Q: The target is a DUF3630 domain-containing protein.

Target sequence: MEIQISETSDWQLFAAIAETLEHGLNGEWAVKADGLDQRYWDLLVEGQTLTLHLEHYLGISLLMPGQGESLEGLSDLGLRAYRLVVPFVR

Starting binder: SISIYEYINRKGGKEKAMISFRLKLDEAADRLLAEGKSPKEILESFLSILYKNVPVSDPDFESYLNQALRLFKRVAKYVN

Modelled complex:
Amino acid sequence: MEIQISETSDWQLFAAIAETLEHGLNGEWAVKADGLDQRYWDLLVEGQTLTLHLEHYLGISLLMPGQGESLEGLSDLGLRAYRLVVPFVR
Amino acid sequence: SISIYEYINRKGGKEKAMISFRLKLDEAADRLLAEGKSPKEILESFLSILYKNVPVSDPDFESYLNQALRLFKRVAKYVN
């Protein structure tokens, strides 16, 4: 599942969201992949991986692979992550 | 930090396939905008990439199509 957070590719906003997810979920960054116009940061939480994604055209999103394509399919972790990012949604 | 290509190479299955697809679309968008292509031409190119890389029978085909359409909507704003 992918949750669109912002249509802007703002690096400061990305960092604020990353910090909120890390502290709010008590997670650890297992991977940080950085390109010219893209970022894929994998947060390890309770044996599961959530990915914070930044892309030039699409902005910032949270990727939760394996959780389906609707809010109804979110695990408890997915719902907690969703609640943490909702305040940033523009 | 690692490169996007290294990141993709560490992934497998459906995740690797989707991230690779998104990268192909992004690279196409950069090229098509630089070439001054029309919105119709950009959409046709995105759909061509979709059909070349994702079988219509793939259970996730709609997810790939939705990704292509989402990117198209954003990229189309840059044409005018």

Every structure and binding effect here is a computer prediction rather than a measurement.

What does the binder mutant I2→D/I4→V do?

A: I2 lies against target V31 and A33, and I4 against A33, D34, G35, Q38 and Y40. The pair is predicted to impair binding and is dropped. D2 keeps only backbone hydrogen bonds to target K32 and D34, while V4 reaches just D34 and Y40. Lost hydrophobic packing is the likely cause, though neither mutation is isolated.

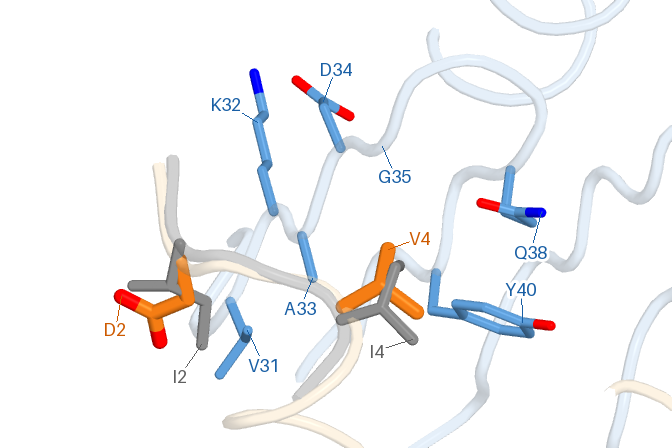
I2→D/I4→V near target V31, A33 and Y40, with old side chains gray, new ones orange and target residues blue. In every panel, a dashed line is a polar contact in that particular model; some don't hold up in repeat predictions, and the text doesn't count them.

Q: What about I19→L in the second helix?

A: I19 rests on target Y40. This mutant is a better predicted binder and becomes the best design so far. Leucine touches the same ring, so the contacts don't explain the gain; its greater helix propensity may help.

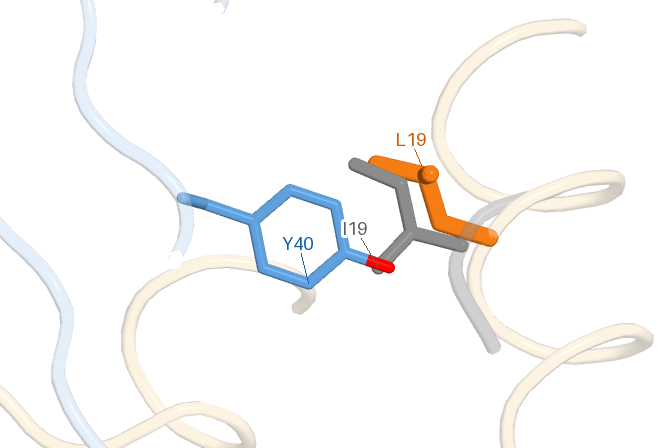
I19→L beside target Y40.

Q: And adding S1→K/R10→Y?

A: S1 touches target K32 and hydrogen-bonds to D34; R10 has no steady target partner. The predicted effect is strongly negative, so neither is kept. K1 forms a salt bridge with target D34, and Y10 meets V31. These plausible contacts leave the loss unexplained, and either mutation could be responsible.

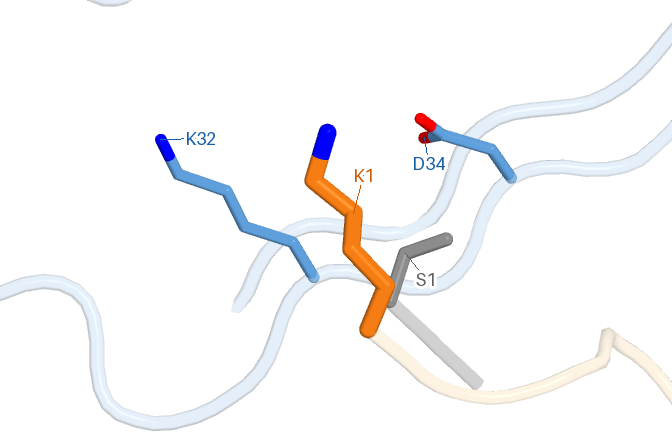
S1→K beside target K32 and D34.

Q: How does A29→L fare?

A: A29, in the second helix, sits against target Y57. Leucine is expected to reduce affinity greatly, and alanine stays. L29 still touches that ring, but binder R74 no longer packs against it, suggesting that extra bulk disturbs a close fit.

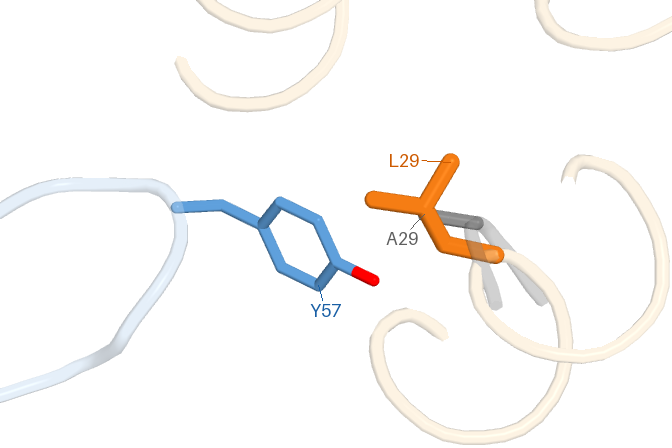
A29→L beside target Y57.

Q: What happens with D60→S?

A: D60 occupies a binder loop with no lasting target contact. The mutation is predicted to be neutral and is not kept. Serine finds no partner either, which probably explains the indifference.

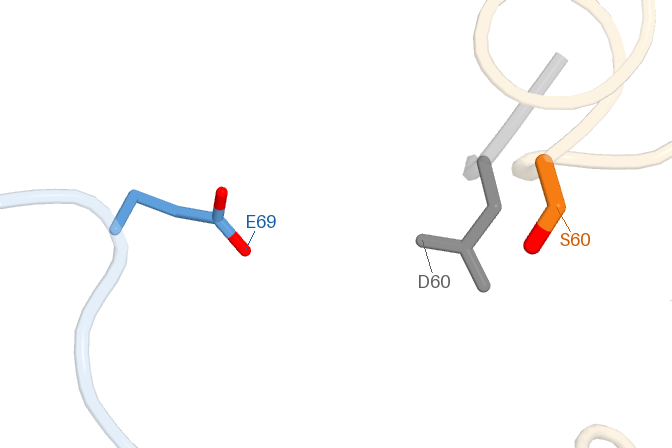
D60→S, shown with target E69.

Q: What about D26→L?

A: D26, in the second helix, holds its negative charge near target E55. Leucine is predicted to improve binding and joins L19 in the best design so far. It nestles against target Q38, E55 and Y57, probably replacing charge repulsion with useful packing.

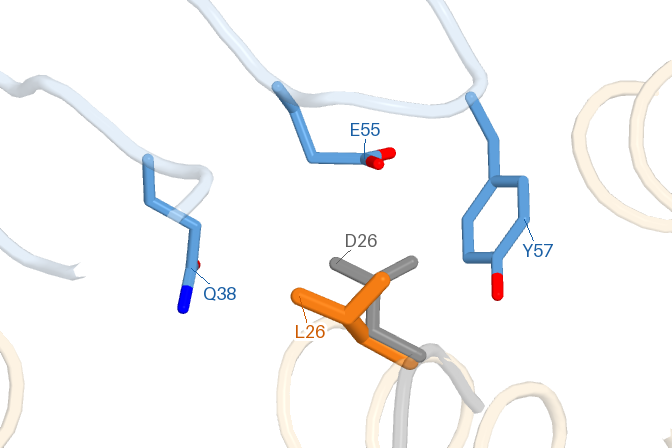
D26→L among target Q38, E55 and Y57.

Q: And L26→S at the same position?

A: Giving up leucine's contacts with target Q38, E55 and Y57 yields a poorer predicted binder, so leucine remains. Serine only grazes Y57, and binder L19 loses contact with target Y40. Avoiding negative charge is apparently only part of what this position needs; reach seems to matter too.

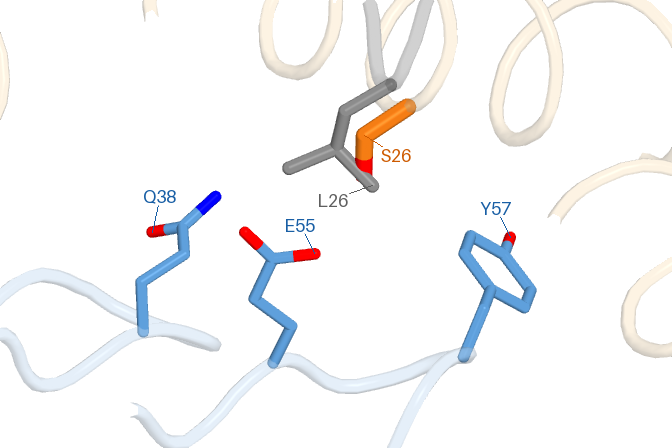
L26→S among target Q38, E55 and Y57.

Q: What does L19→W/Y78→N do?

A: L19 touches target Y40, while Y78, in the fourth helix, touches target Y57. The combination is predicted to be strongly deleterious and is discarded. W19 spreads across target Y40, H53 and L63, and N78 hydrogen-bonds to Y57's backbone, but binder L26 and A29 lose their hold on Y57. Tryptophan may displace the second helix, although the two effects can't be separated.

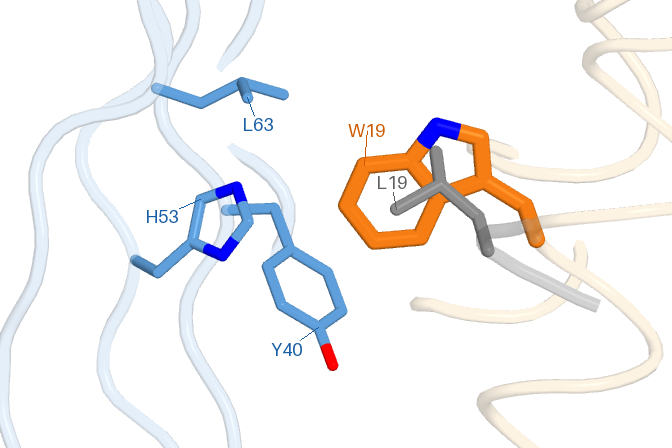
L19→W near target Y40, H53 and L63.

Q: How about I2→F?

A: I2 contacts target V31 and A33 while its backbone pairs with K32 and D34. Phenylalanine is expected to reduce affinity and is left out. The packing survives, but the backbone hydrogen bonds disappear, as does binder S1's bond to target D34. The ring probably pushes the binder's N-terminus away from the target strand.

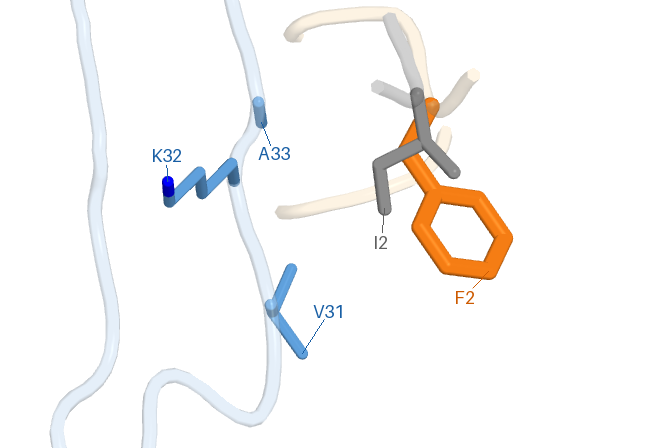
I2→F beside target V31, K32 and A33.

Q: What comes of R74→A in the fourth helix?

A: R74 forms a salt bridge with target E7, hydrogen-bonds to the backbones of E7 and Y57, and touches L58. The predicted effect is negligible, so the best design so far is unchanged. Alanine retains only contact with target Y57. Arginine's polar bonds may barely repay the cost of immobilizing and desolvating it.

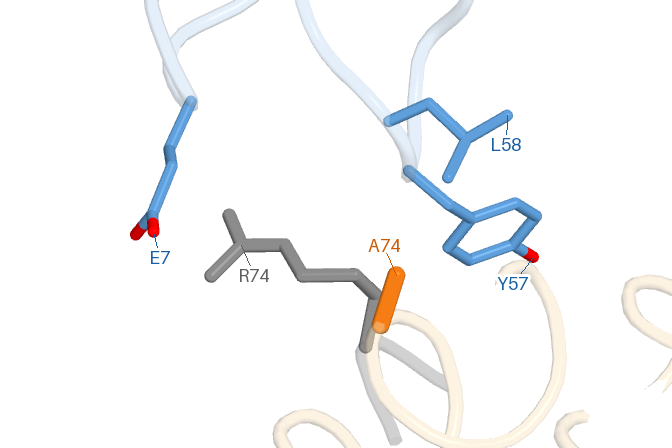
R74→A near target E7, Y57 and L58.

Q: And the combination L26→K/R74→A?

A: L26 lies against target Q38, E55 and Y57, and R74 against E7, Y57 and L58. This mutant is expected to enhance affinity, and both mutations enter the best design so far. K26 preserves leucine's contacts and adds a salt bridge to target D37, while A74 touches Y57 and L58. Since R74→A alone is neutral, lysine probably supplies the gain, its hydrocarbon stem packing while its charged tip suits the acidic surroundings.

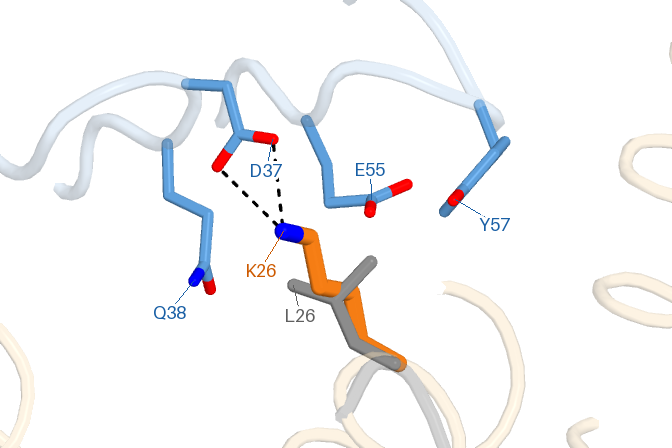
L26→K among target D37, Q38, E55 and Y57.

Q: What about L23→N/Q67→R?

A: L23 just brushes target Q38, and Q67 hydrogen-bonds to target E2. Together the mutations are predicted to impair binding and are dropped. N23 remains marginal, while R67 makes a salt bridge with E2, and binder R70 loses its hydrogen bond to target Q4. Asparagine may weaken the helix, or the new arginine may disturb R70.

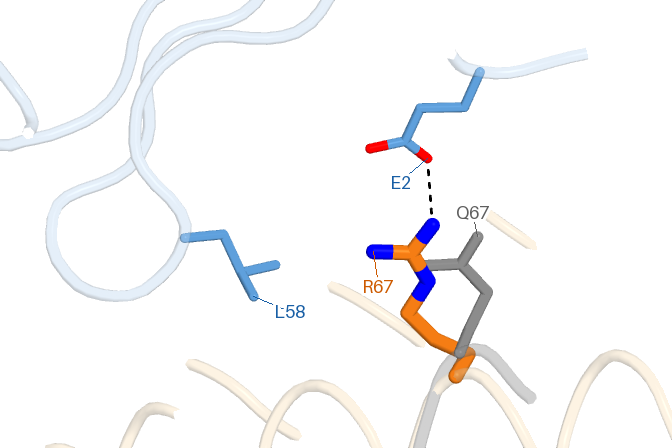
Q67→R near target E2 and L58.

Q: How does R22→W fare?

A: R22, in the second helix, pairs with the charge of target E2. The mutant is a poorer predicted binder, so arginine stays. Tryptophan lies against target H53, E55 and L58, but binder K26 loses contact with target Y57, and binder Q67 with E2. The new packing apparently cannot make up for these contacts and the salt bridge.

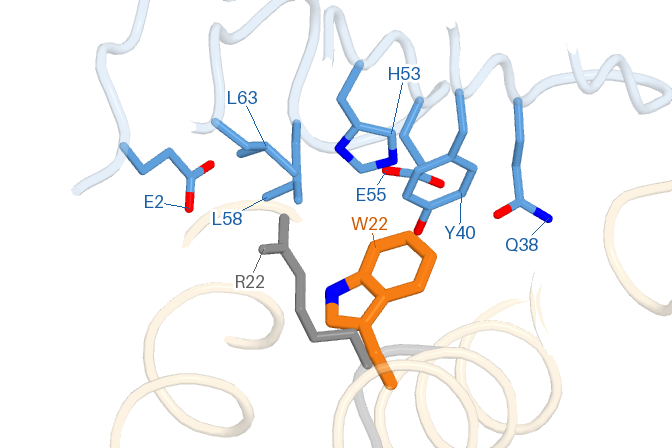
R22→W near target E2, H53, E55 and L58.

Q: What does S1→Y do?

A: S1 touches target K32 and D34, hydrogen-bonding to the latter. Tyrosine is predicted to be highly deleterious and is rejected. It touches both residues but lacks the hydrogen bond, suggesting that this spot suits a small hydroxyl-bearing side chain.

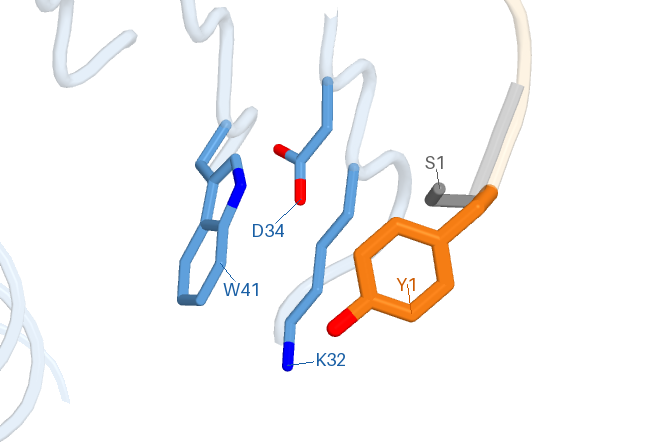
S1→Y near target K32, D34 and W41.

Q: And K26→S?

A: K26 bridges to target D37 and lies along Q38, E55 and Y57. The predicted effect is negative, and lysine is retained. Serine offers only a hydrogen bond to target E55, presumably being too short to fill the space.

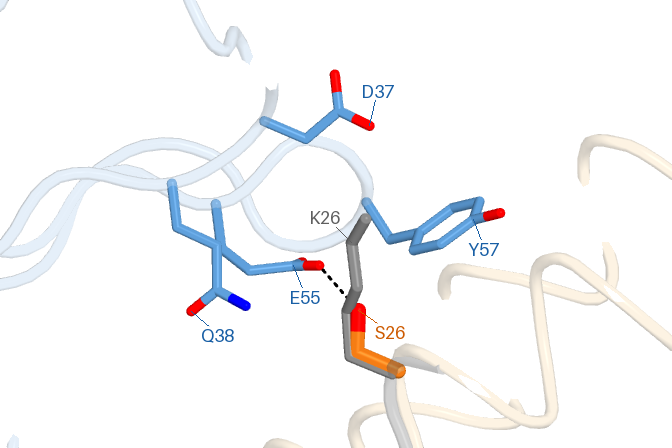
K26→S among target D37, Q38, E55 and Y57.

Q: What happens with Y78→T?

A: Y78 now rests against target H56 and Y57. Threonine is predicted to leave binding about the same and is not adopted. It scarcely reaches Y57, so the aromatic packing here seems to contribute little.

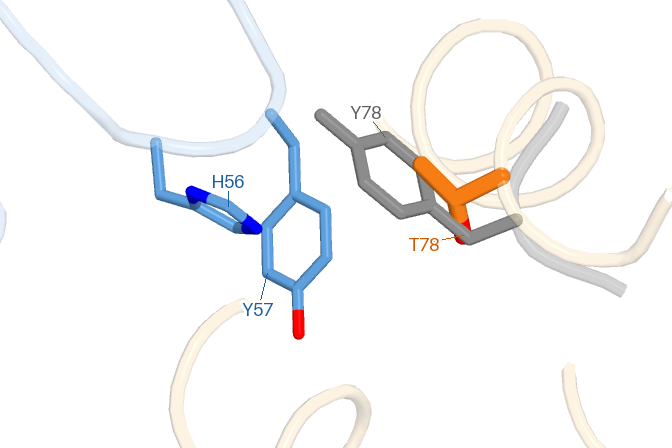
Y78→T beside target H56 and Y57.

Q: How about Y7→R/R22→I?

A: Y7, in the first helix, covers target V31, A33 and Y40 and hydrogen-bonds to D42 and T51; R22 pairs with target E2. The mutant is expected to reduce affinity and is set aside. R7 keeps much of the packing and forms a salt bridge with target D42, but loses T51, while I22 has no steady partner. Either loss could account for the result.

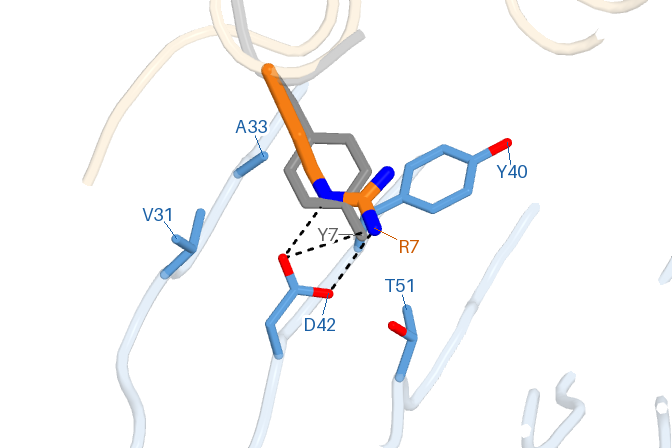
Y7→R near target V31, A33, Y40, D42 and T51.

Q: Which design is best overall?

A: The one carrying I19→L/D26→K/R74→A, a far better predicted binder than the start, with a confidently modelled interface.

Its sequence: SISIYEYINRKGGKEKAMLSFRLKLKEAADRLLAEGKSPKEILESFLSILYKNVPVSDPDFESYLNQALRLFKAVAKYVN

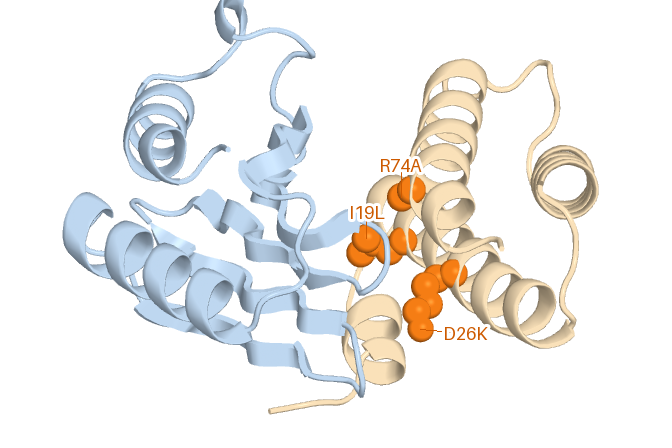
The final complex, with the target pale blue, the binder pale orange and side chains that differ from the start as orange spheres.

Q: What does this target want from a binder?

A: The predictions favor a long side chain at binder position 26, preferably lysine, to pack against target Q38, E55 and Y57 and pair with D37. They also favor leucine at 19 against target Y40, arginine at 22 opposite target E2, and a small alanine at 29 against target Y57.

Along target V31 to D34, they favor serine at binder position 1 and isoleucine at 2, with backbone pairing intact. Binder I4 and Y7 appear to supply useful packing, though that evidence comes from paired mutations. Positions 60, 74 and 78 tolerate smaller residues.

The predictions argue against aspartate or serine at 26, and against bulky replacements at 1, 2, 22 and 29, even where the larger side chain keeps or adds contacts.